# A nanobody against a Planococcus DUF3168 domain-containing protein

The starting design is a 118-residue nanobody that sits on a mostly helical surface of its target, a DUF3168 domain-containing protein from Planococcus.

Target sequence: MKEVEHLTTNLIPTVELQKAVYQKLSAHYTTYDLRPPNAQFPYILIGEDVTVDNLTKGDKRTTHNLTIHTFSQSTKSLESKTMNHLVKESLLNDLELSGFYVDLNKLSMMMTTKEEETDGAIHHGIIQFDITIREK

Starting nanobody: QVQLVESGGGLVQAGGSLRLSCAASRSTRTILLMGWYRQAPGKQRELVADIFNSGVALYADSVKGRFTIARDNAKNTAYLQMNSLKPEDTAVYYCNAKFFGSTRGNLWGQGTQVTVSS

Predicted structure:
């Protein structure tokens, strides 16, 4: 009995957030948490998770500024725009984590830059979220 | 099993119009994104237009102003109205659907031929 209770309290906020984000995004595009040397376009990279503890008595909360990167080597910007909006819609709706409530979830920034390469331009999307999660 | 059923292709003269339909049969989940890709012989498949569940629609520059995409969320169906058709629009048009959630949900239709004669 006591051993089962201890297992349910060992979840790490950043790990569970990354798992949930990966599952949602990898359903639609190749998604990495660490870019391999030969990544094929298009793909998504789960980037930095800047975390702050917001502990109060009775509540264990963490606030995450999570960065998602999209990469597209299409001759037109349509693929990049679609990917960026899909990341936004996928993560702002129905994001669920094992062992945590999602108390706040909002888009904090979205931008696209263009990187020149020998085989054409790479469209690089940067989408950031502020997500506050709390232990169940 | 969810299947995409496409219709509405055919032969039309330049300047004419066609309306493509794509319906997701037996779907029990909300579709996040529906869209059309097209592929002409010897060319790569390219995204033409897509529309999110929210109603946000995006278009390739080559079709902007001529094509309109719409969806009926209650019927899980998307429509592509293609006006002012040009011979360079000739291709097989493939419907694609992406679902909400963590489950893999990237589905493709069988394709529908659109031929625009000069």
């Amino acid at each position: 009995m006591k051993e089962v209770e201890h297992l349910t309290t060992n979840l790490i906020p950043t790990v569970e957030l990354q798992k949930a984000v990966y599952q949602k995004l990898s359903a639609h595009y190749t998604t990495y948490d660490l870019r391999p040397p030969n990544a094929q376009f298009p793909y998504i990279l789960i980037g930095e998770d800047v975390t702050v503890d917001n502990l109060t008595k009775g509540d264990k909360r963490t606030t995450h500024n999570l960065t998602i990167h999209t990469f597209s080597q299409s001759t037109k910007s349509l693929e990049s725009k679609t990917m960026n909006h899909l990341v936004k819609e996928s993560l702002l709706n129905d994001l669920e984590l094992s062992g945590f409530y999602v108390d706040l979830n909002k888009l904090s920034m979205m931008m696209t830059t263009k990187e020149e390469e020998t085989d054409g331009a790479i469209h690089h999307g940067i989408i950031q979220f502020d997500i506050t999660i709390r232990e169940k | 099993q969810v299947q995409l059923v496409e219709s509405g292709g055919g032969l039309v003269q330049a300047g004419g119009s066609l309306r493509l339909s794509c319906a997701a049969s037996r779907s029990t989940r909300t579709i996040l994104l529906m869209g059309w890709y097209r592929q002409a012989p010897g060319k790569q498949r390219e995204l033409v237009a897509d529309i999110f569940n929210s109603g946000v629609a995006l278009y390739a520059d080559s079709v902007k102003g001529r094509f309109t995409i719409a969806r009926d969320n209650a019927k899980n169906t998307a429509y592509l109205q293609m006006n002012s058709l040009k011979p360079e629009d000739t291709a097989v048009y493939y419907c694609n659907a992406k679902f909400f959630g963590s489950t893999r949900g990237n589905l493709w239709g069988q394709g529908t031929q659109v031929t625009v004669s000069s």

Numbering runs sequentially along each chain, without an antibody scheme, and residues belong to the nanobody unless marked as the target's.

CDR2 supplies much of the interface. Asp50 hydrogen-bonds to target Thr82, Phe52 covers target Thr82, His85 and Leu86, Val56 meets target His85, and Leu58 lies against target Leu78, Lys81 and Thr82. Framework Leu47 also touches target Leu78, while Leu32 in CDR1 rests on target Leu86 and Glu89. In CDR3, Lys98 spans target His28 and Leu86, the Phe99 backbone hydrogen-bonds to target His28, and Ser102 meets target Gln23.

All structures and binding effects here are computed, not measured. Each round makes one or more swaps in the reference, the best design so far, and is compared with it.

## Round 1

What does Leu58Tyr do in CDR2?

It is predicted to weaken binding and is dropped. Leucine fits against target Leu78, Lys81 and Thr82, whereas the variant cannot be placed reliably. A rigid, hydroxyl-tipped ring may suit this patch less well than a compact aliphatic chain.

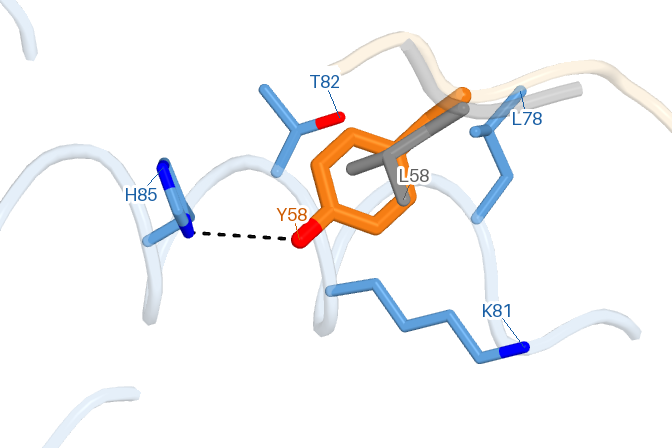
Leu58Tyr beside target Leu78, Lys81, Thr82 and His85, with the old side chain gray, the new one orange and target residues blue. Dashes in these pictures mark polar contacts in a single prediction; the text goes by what most predictions agree on, which may be fewer bonds.

## Round 2

How does Asp50Leu + Phe52Tyr + Leu58Ser + Gly101Gln fare?

The calculation strongly disfavors it, and no dependable pose emerges. Leucine cannot make Asp50's hydrogen bond to target Thr82, and serine offers target Leu78 little nonpolar surface. Either could matter, but neither is separated from the swaps at Phe52 and the peripheral CDR3 Gly101.

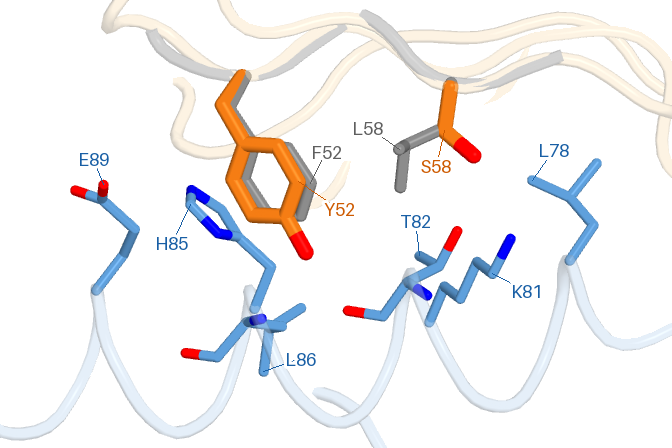
Phe52Tyr + Leu58Ser laid onto the earlier pose, near target Leu78, Thr82, His85 and Leu86.

## Round 3

What follows from Asp50His + Lys98Ala?

The pair is predicted to impair binding severely, leaving the nanobody's position uncertain. Histidine may not reproduce the bond to target Thr82, and alanine is probably too short to span target His28 and Leu86 as lysine does.

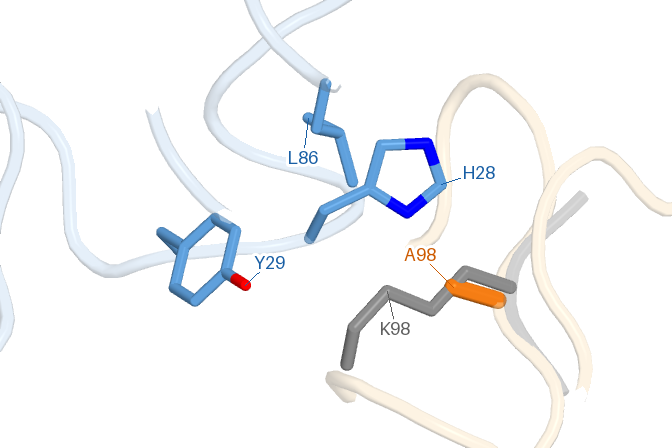
Lys98Ala superimposed on the earlier pose, with target His28, Tyr29 and Leu86.

## Round 4

How does the complex respond to Phe52Pro in CDR2?

This swap is predicted to destabilize it greatly, and no trustworthy arrangement is found. Proline removes the aromatic face covering target Thr82, His85 and Leu86, and may also distort the loop.

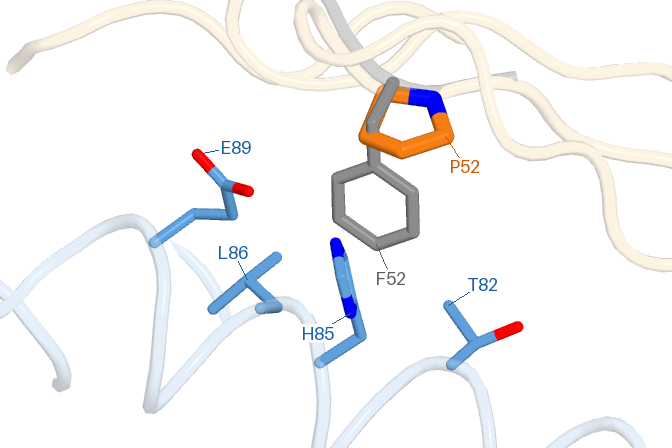
Phe52Pro laid onto the earlier pose, facing target Thr82, His85, Leu86 and Glu89.

## Round 5

What is the effect of Tyr59Trp in CDR2?

Predicted binding is about the same, so the starting design remains the reference. Either ring only grazes target Leu78, suggesting that extra bulk finds little to engage. Phe52 loses its contact with target Thr82 at no evident net cost.

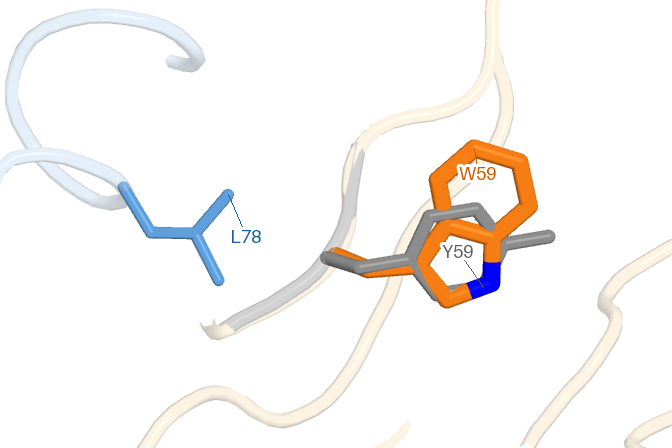
Tyr59Trp next to target Leu78.

## Round 6

What happens with Leu32Met + Arg104Leu?

The modelled interface improves, and both swaps enter the reference. In CDR1, Leu32 touches target Leu86 and Glu89, while Met32 touches target Leu86 and His28. In CDR3, position 104 gives up a faint contact with target Ala27, and elsewhere Phe52 slips off target Thr82. Flexible methionine may fit better between the target's helices, though the pairing leaves the credit unassigned.

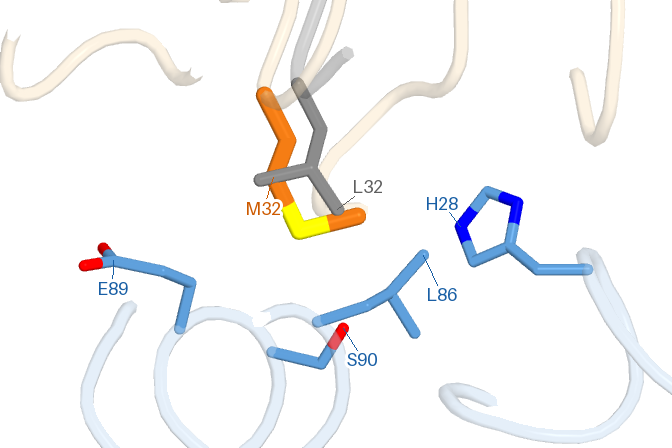
Leu32Met among target His28, Leu86, Glu89 and Ser90.

## Round 7

Where does Asp50Leu + Phe52Tyr + Leu58Ile + Phe100Trp lead?

Binding is predicted to weaken sharply, with no reliable placement. The set removes Asp50's bond to target Thr82, alters two well-seated CDR2 side chains and enlarges a loosely engaged CDR3 ring. Their separate effects cannot be untangled.

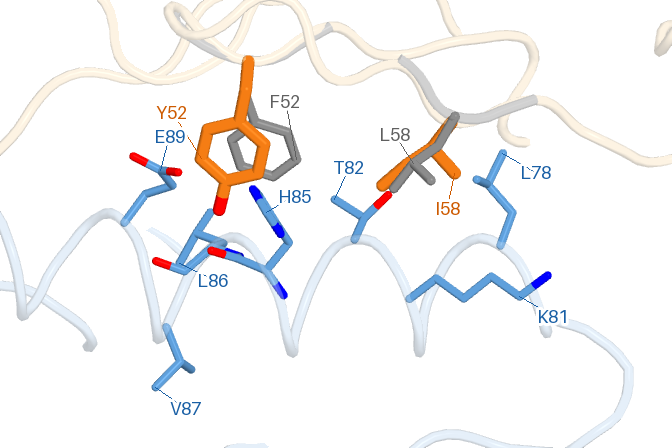
Phe52Tyr + Leu58Ile overlaid on the earlier pose, with target Leu78, Thr82, His85 and Leu86.

## Round 8

How does Phe100Tyr in CDR3 compare with the reference?

It is predicted to strengthen binding and is carried forward. Phenylalanine merely brushes target Lys24, Glu89 and Asn93. Tyrosine hydrogen-bonds to target Glu89, settles against that residue and target Asn93, and gains a backbone hydrogen bond with target Lys24. The added hydroxyl, a good partner for a carboxylate, probably anchors a previously loose ring.

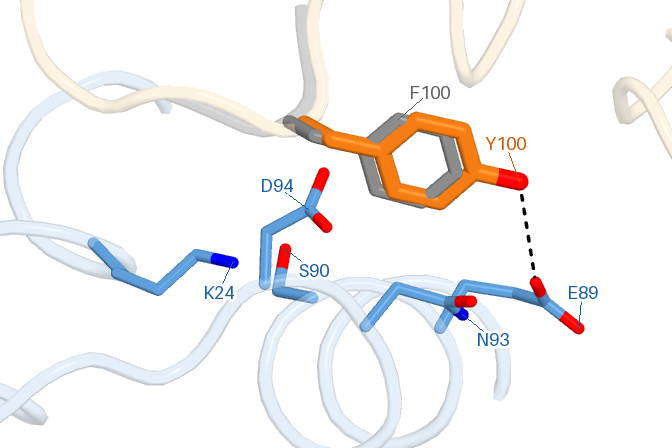
Phe100Tyr with target Lys24, Glu89, Ser90, Asn93 and Asp94.

## Round 9

What does the calculation make of Tyr59Phe + Lys98Pro?

It disfavors the pair heavily and gives no convincing pose. Tyr59 hardly reaches target Leu78, whereas Lys98 lies against target His28 and Leu86. Proline is therefore the likelier cause, through lost reach or a constrained CDR3 backbone, but it is not tested alone.

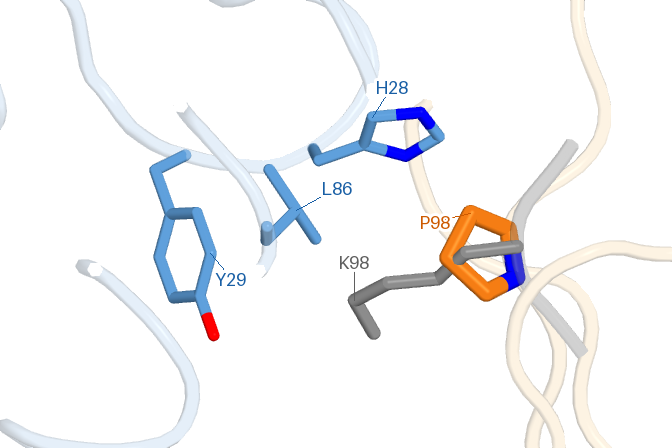
Lys98Pro laid onto the earlier pose, near target His28, Tyr29 and Leu86.

## Round 10

What comes of Tyr59Arg in CDR2?

Computed binding is essentially unchanged, and the swap is not kept. Arginine skims target Leu78 just as tyrosine does, while Asp50 gains packing against target Thr82. Position 59 appears peripheral enough to accept a charge.

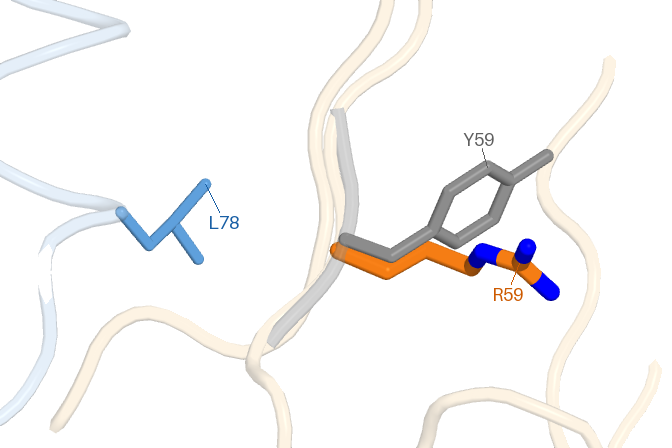
Tyr59Arg beside target Leu78.

## Round 11

How does Phe52Ser affect the design?

It is predicted to impair binding greatly, and the pose becomes uncertain. In the reference, the ring covers target His85, Leu86 and Glu89. Serine lacks proline's backbone constraint yet also fares badly, which points to loss of the broad nonpolar face.

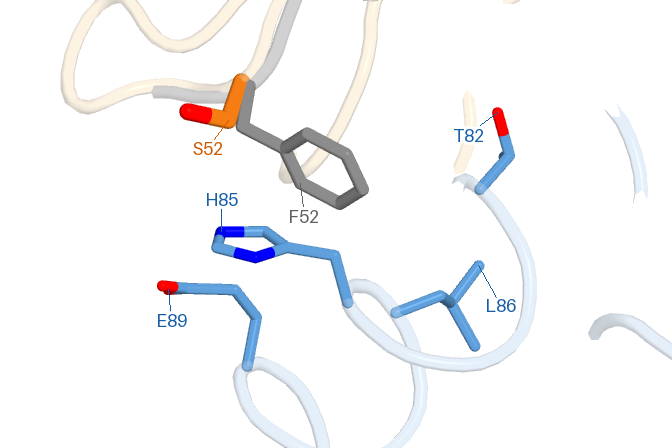
Phe52Ser superimposed on the earlier pose, with target Thr82, His85, Leu86 and Glu89.

## Round 12

What results from Leu33Phe + Asp50Tyr + Leu58Gln + Ser102Met?

The set is strongly disfavored by the calculation, and its contacts cannot be assigned reliably. Larger side chains replace CDR1 Leu33 near target Thr82 and Leu86, Asp50 at target Thr82, and Ser102 at target Gln23, while a polar amide replaces the leucine facing target Leu78. Crowding and lost hydrophobic contact are both plausible.

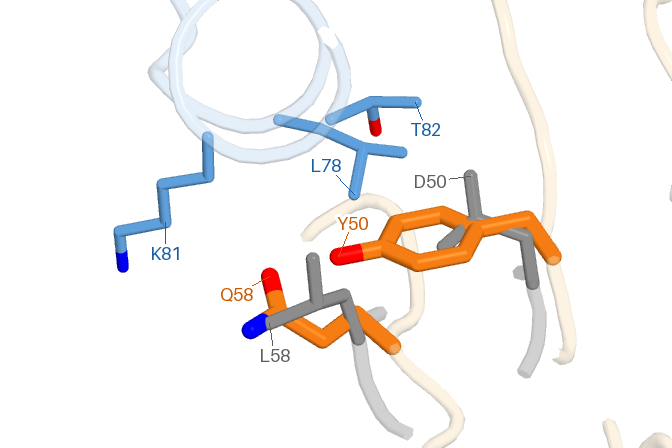
Asp50Tyr + Leu58Gln with target Leu78, Lys81 and Thr82.

## Round 13

What does Lys98Gln do in CDR3?

The modelled interface deteriorates markedly. Glutamine still touches target His28 and even hydrogen-bonds to it, but no longer reaches target Leu86. Met32 also loses a contact with target Ser90, and Tyr100 its backbone bond with target Lys24. Lysine's long hydrocarbon stem seems to support the surrounding fit in a way the new hydrogen bond cannot replace.

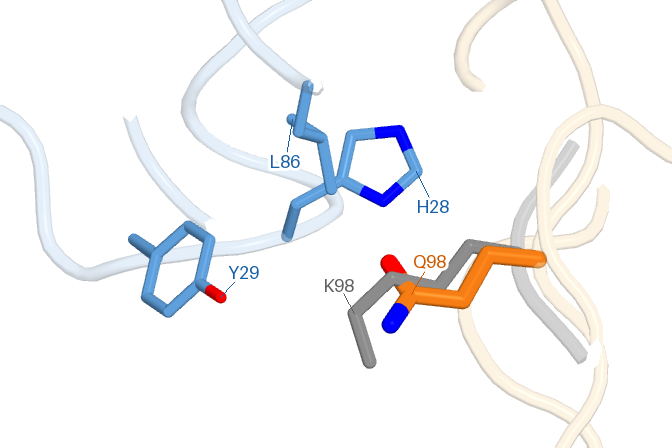
Lys98Gln near target His28, Tyr29 and Leu86.

## Round 14

How does Phe52Tyr + Ser54Gly in CDR2 turn out?

It is predicted to destabilize the complex severely, with no clear binding arrangement. Ser54 only skirts target His85 and Glu89, but glycine might loosen the loop. Alternatively, tyrosine's hydroxyl may fit poorly where Phe52 meets target His85, Leu86 and Glu89.

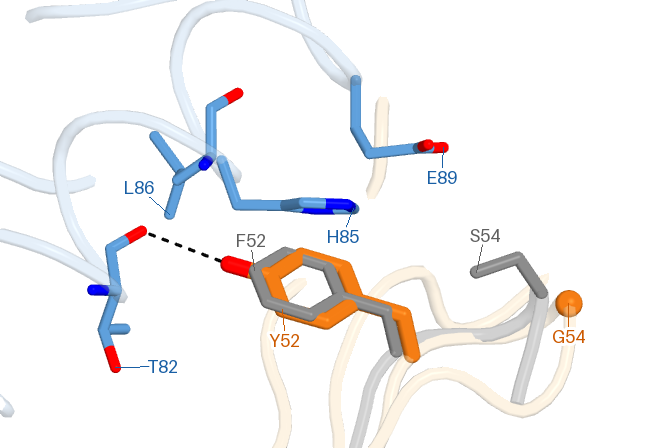
Phe52Tyr + Ser54Gly facing target Thr82, His85, Leu86 and Glu89.

## Round 15

What is the outcome of Asp50Gly + Phe52Trp + Val56Ala + Tyr100Val?

Predicted binding is far weaker, and the placement is unreliable. The side chains that hydrogen-bond to target Thr82 and Glu89 are gone, Val56 is trimmed beside target His85, and the ring at 52 grows. Any of these could contribute.

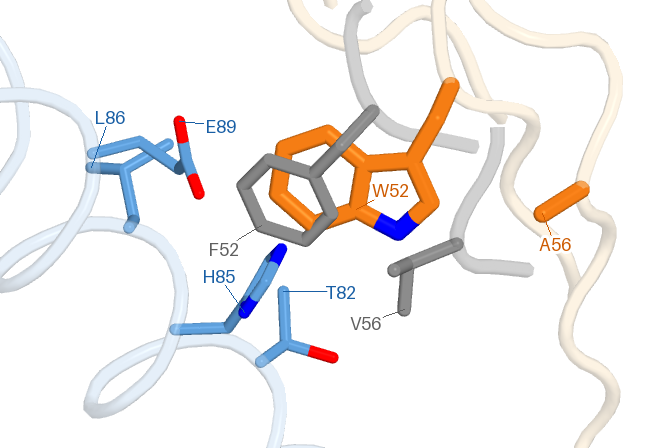
Phe52Trp + Val56Ala with target Thr82, His85, Leu86 and Glu89.

## Round 16

How does Phe52Gln fare?

The calculation disfavors it by a wide margin and settles on no firm pose. Glutamine is longer than serine, but its polar amide apparently cannot replace a phenyl ring over target His85, Leu86 and Glu89.

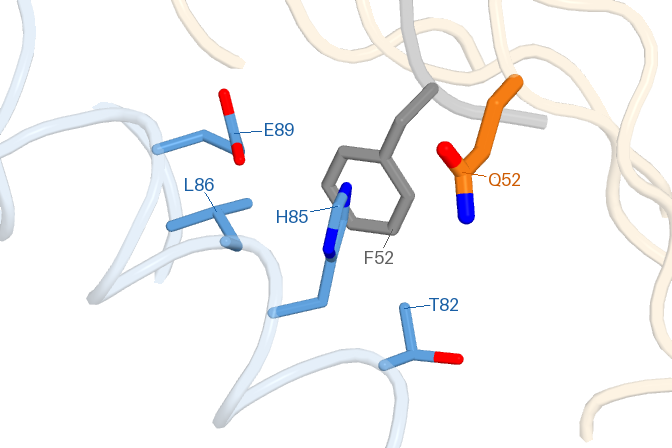
Phe52Gln beside target Thr82, His85, Leu86 and Glu89.

## Round 17

What happens with Ser54Asp + Tyr59Arg + Leu104Arg + Gly105Pro?

The set is predicted to stabilize the complex and becomes the reference. Where Ser54 makes only glancing contact, Asp54 hydrogen-bonds to target His85, despite lying near the like charge of target Glu89. Asp50 and Phe52 both regain packing against target Thr82.

Arg59 still grazes target Leu78. Neither the restored Arg104 nor Pro105 holds a lasting contact, whereas Gly105 lightly touches target Ala27 and His28. The new bond and a stiffer CDR3 are possible explanations, but neither is isolated.

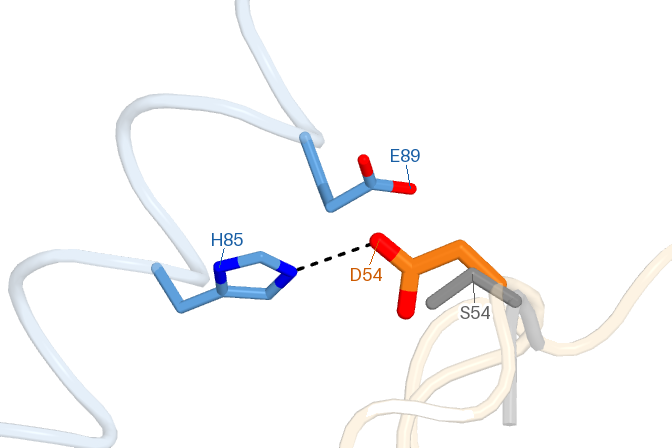
Ser54Asp with target His85 and Glu89.

## What this target wants from a binder

The best design overall comes from round 17 and is predicted to bind far more strongly than the start. It carries Leu32Met + Ser54Asp + Tyr59Arg + Phe100Tyr + Gly105Pro, and its interface is modelled with confidence. In it, Asn106 also hydrogen-bonds to target His28, while framework Lys64 lies near the like-charged target Lys81.

Final nanobody: QVQLVESGGGLVQAGGSLRLSCAASRSTRTIMLMGWYRQAPGKQRELVADIFNDGVALRADSVKGRFTIARDNAKNTAYLQMNSLKPEDTAVYYCNAKFYGSTRPNLWGQGTQVTVSS

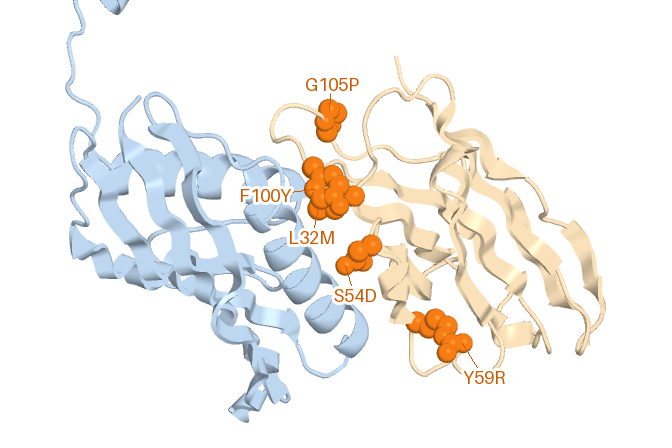
The final complex, with the target pale blue, the nanobody pale orange and side chains that differ from the start as orange spheres.

The predictions favor a largely nonpolar center around target Leu86: phenylalanine at 52, the long lysine side chain at 98 and, less certainly, methionine at 32. Beside it, leucines at 47 and 58 cover target Leu78. They also favor well-placed hydrogen bonds, most clearly from Tyr100 to target Glu89. Asp50 at target Thr82 and Asp54 at target His85 fit that pattern, though both are tested only in combinations. Position 59 tolerates tyrosine, tryptophan or arginine.

The calculations argue against proline, serine or glutamine at 52, glutamine at 98 and tyrosine at 58. Every combination that enlarges Phe52 or replaces Asp50 or Lys98 is also strongly disfavored. The predicted gains come from keeping those anchors and refining the residues around them.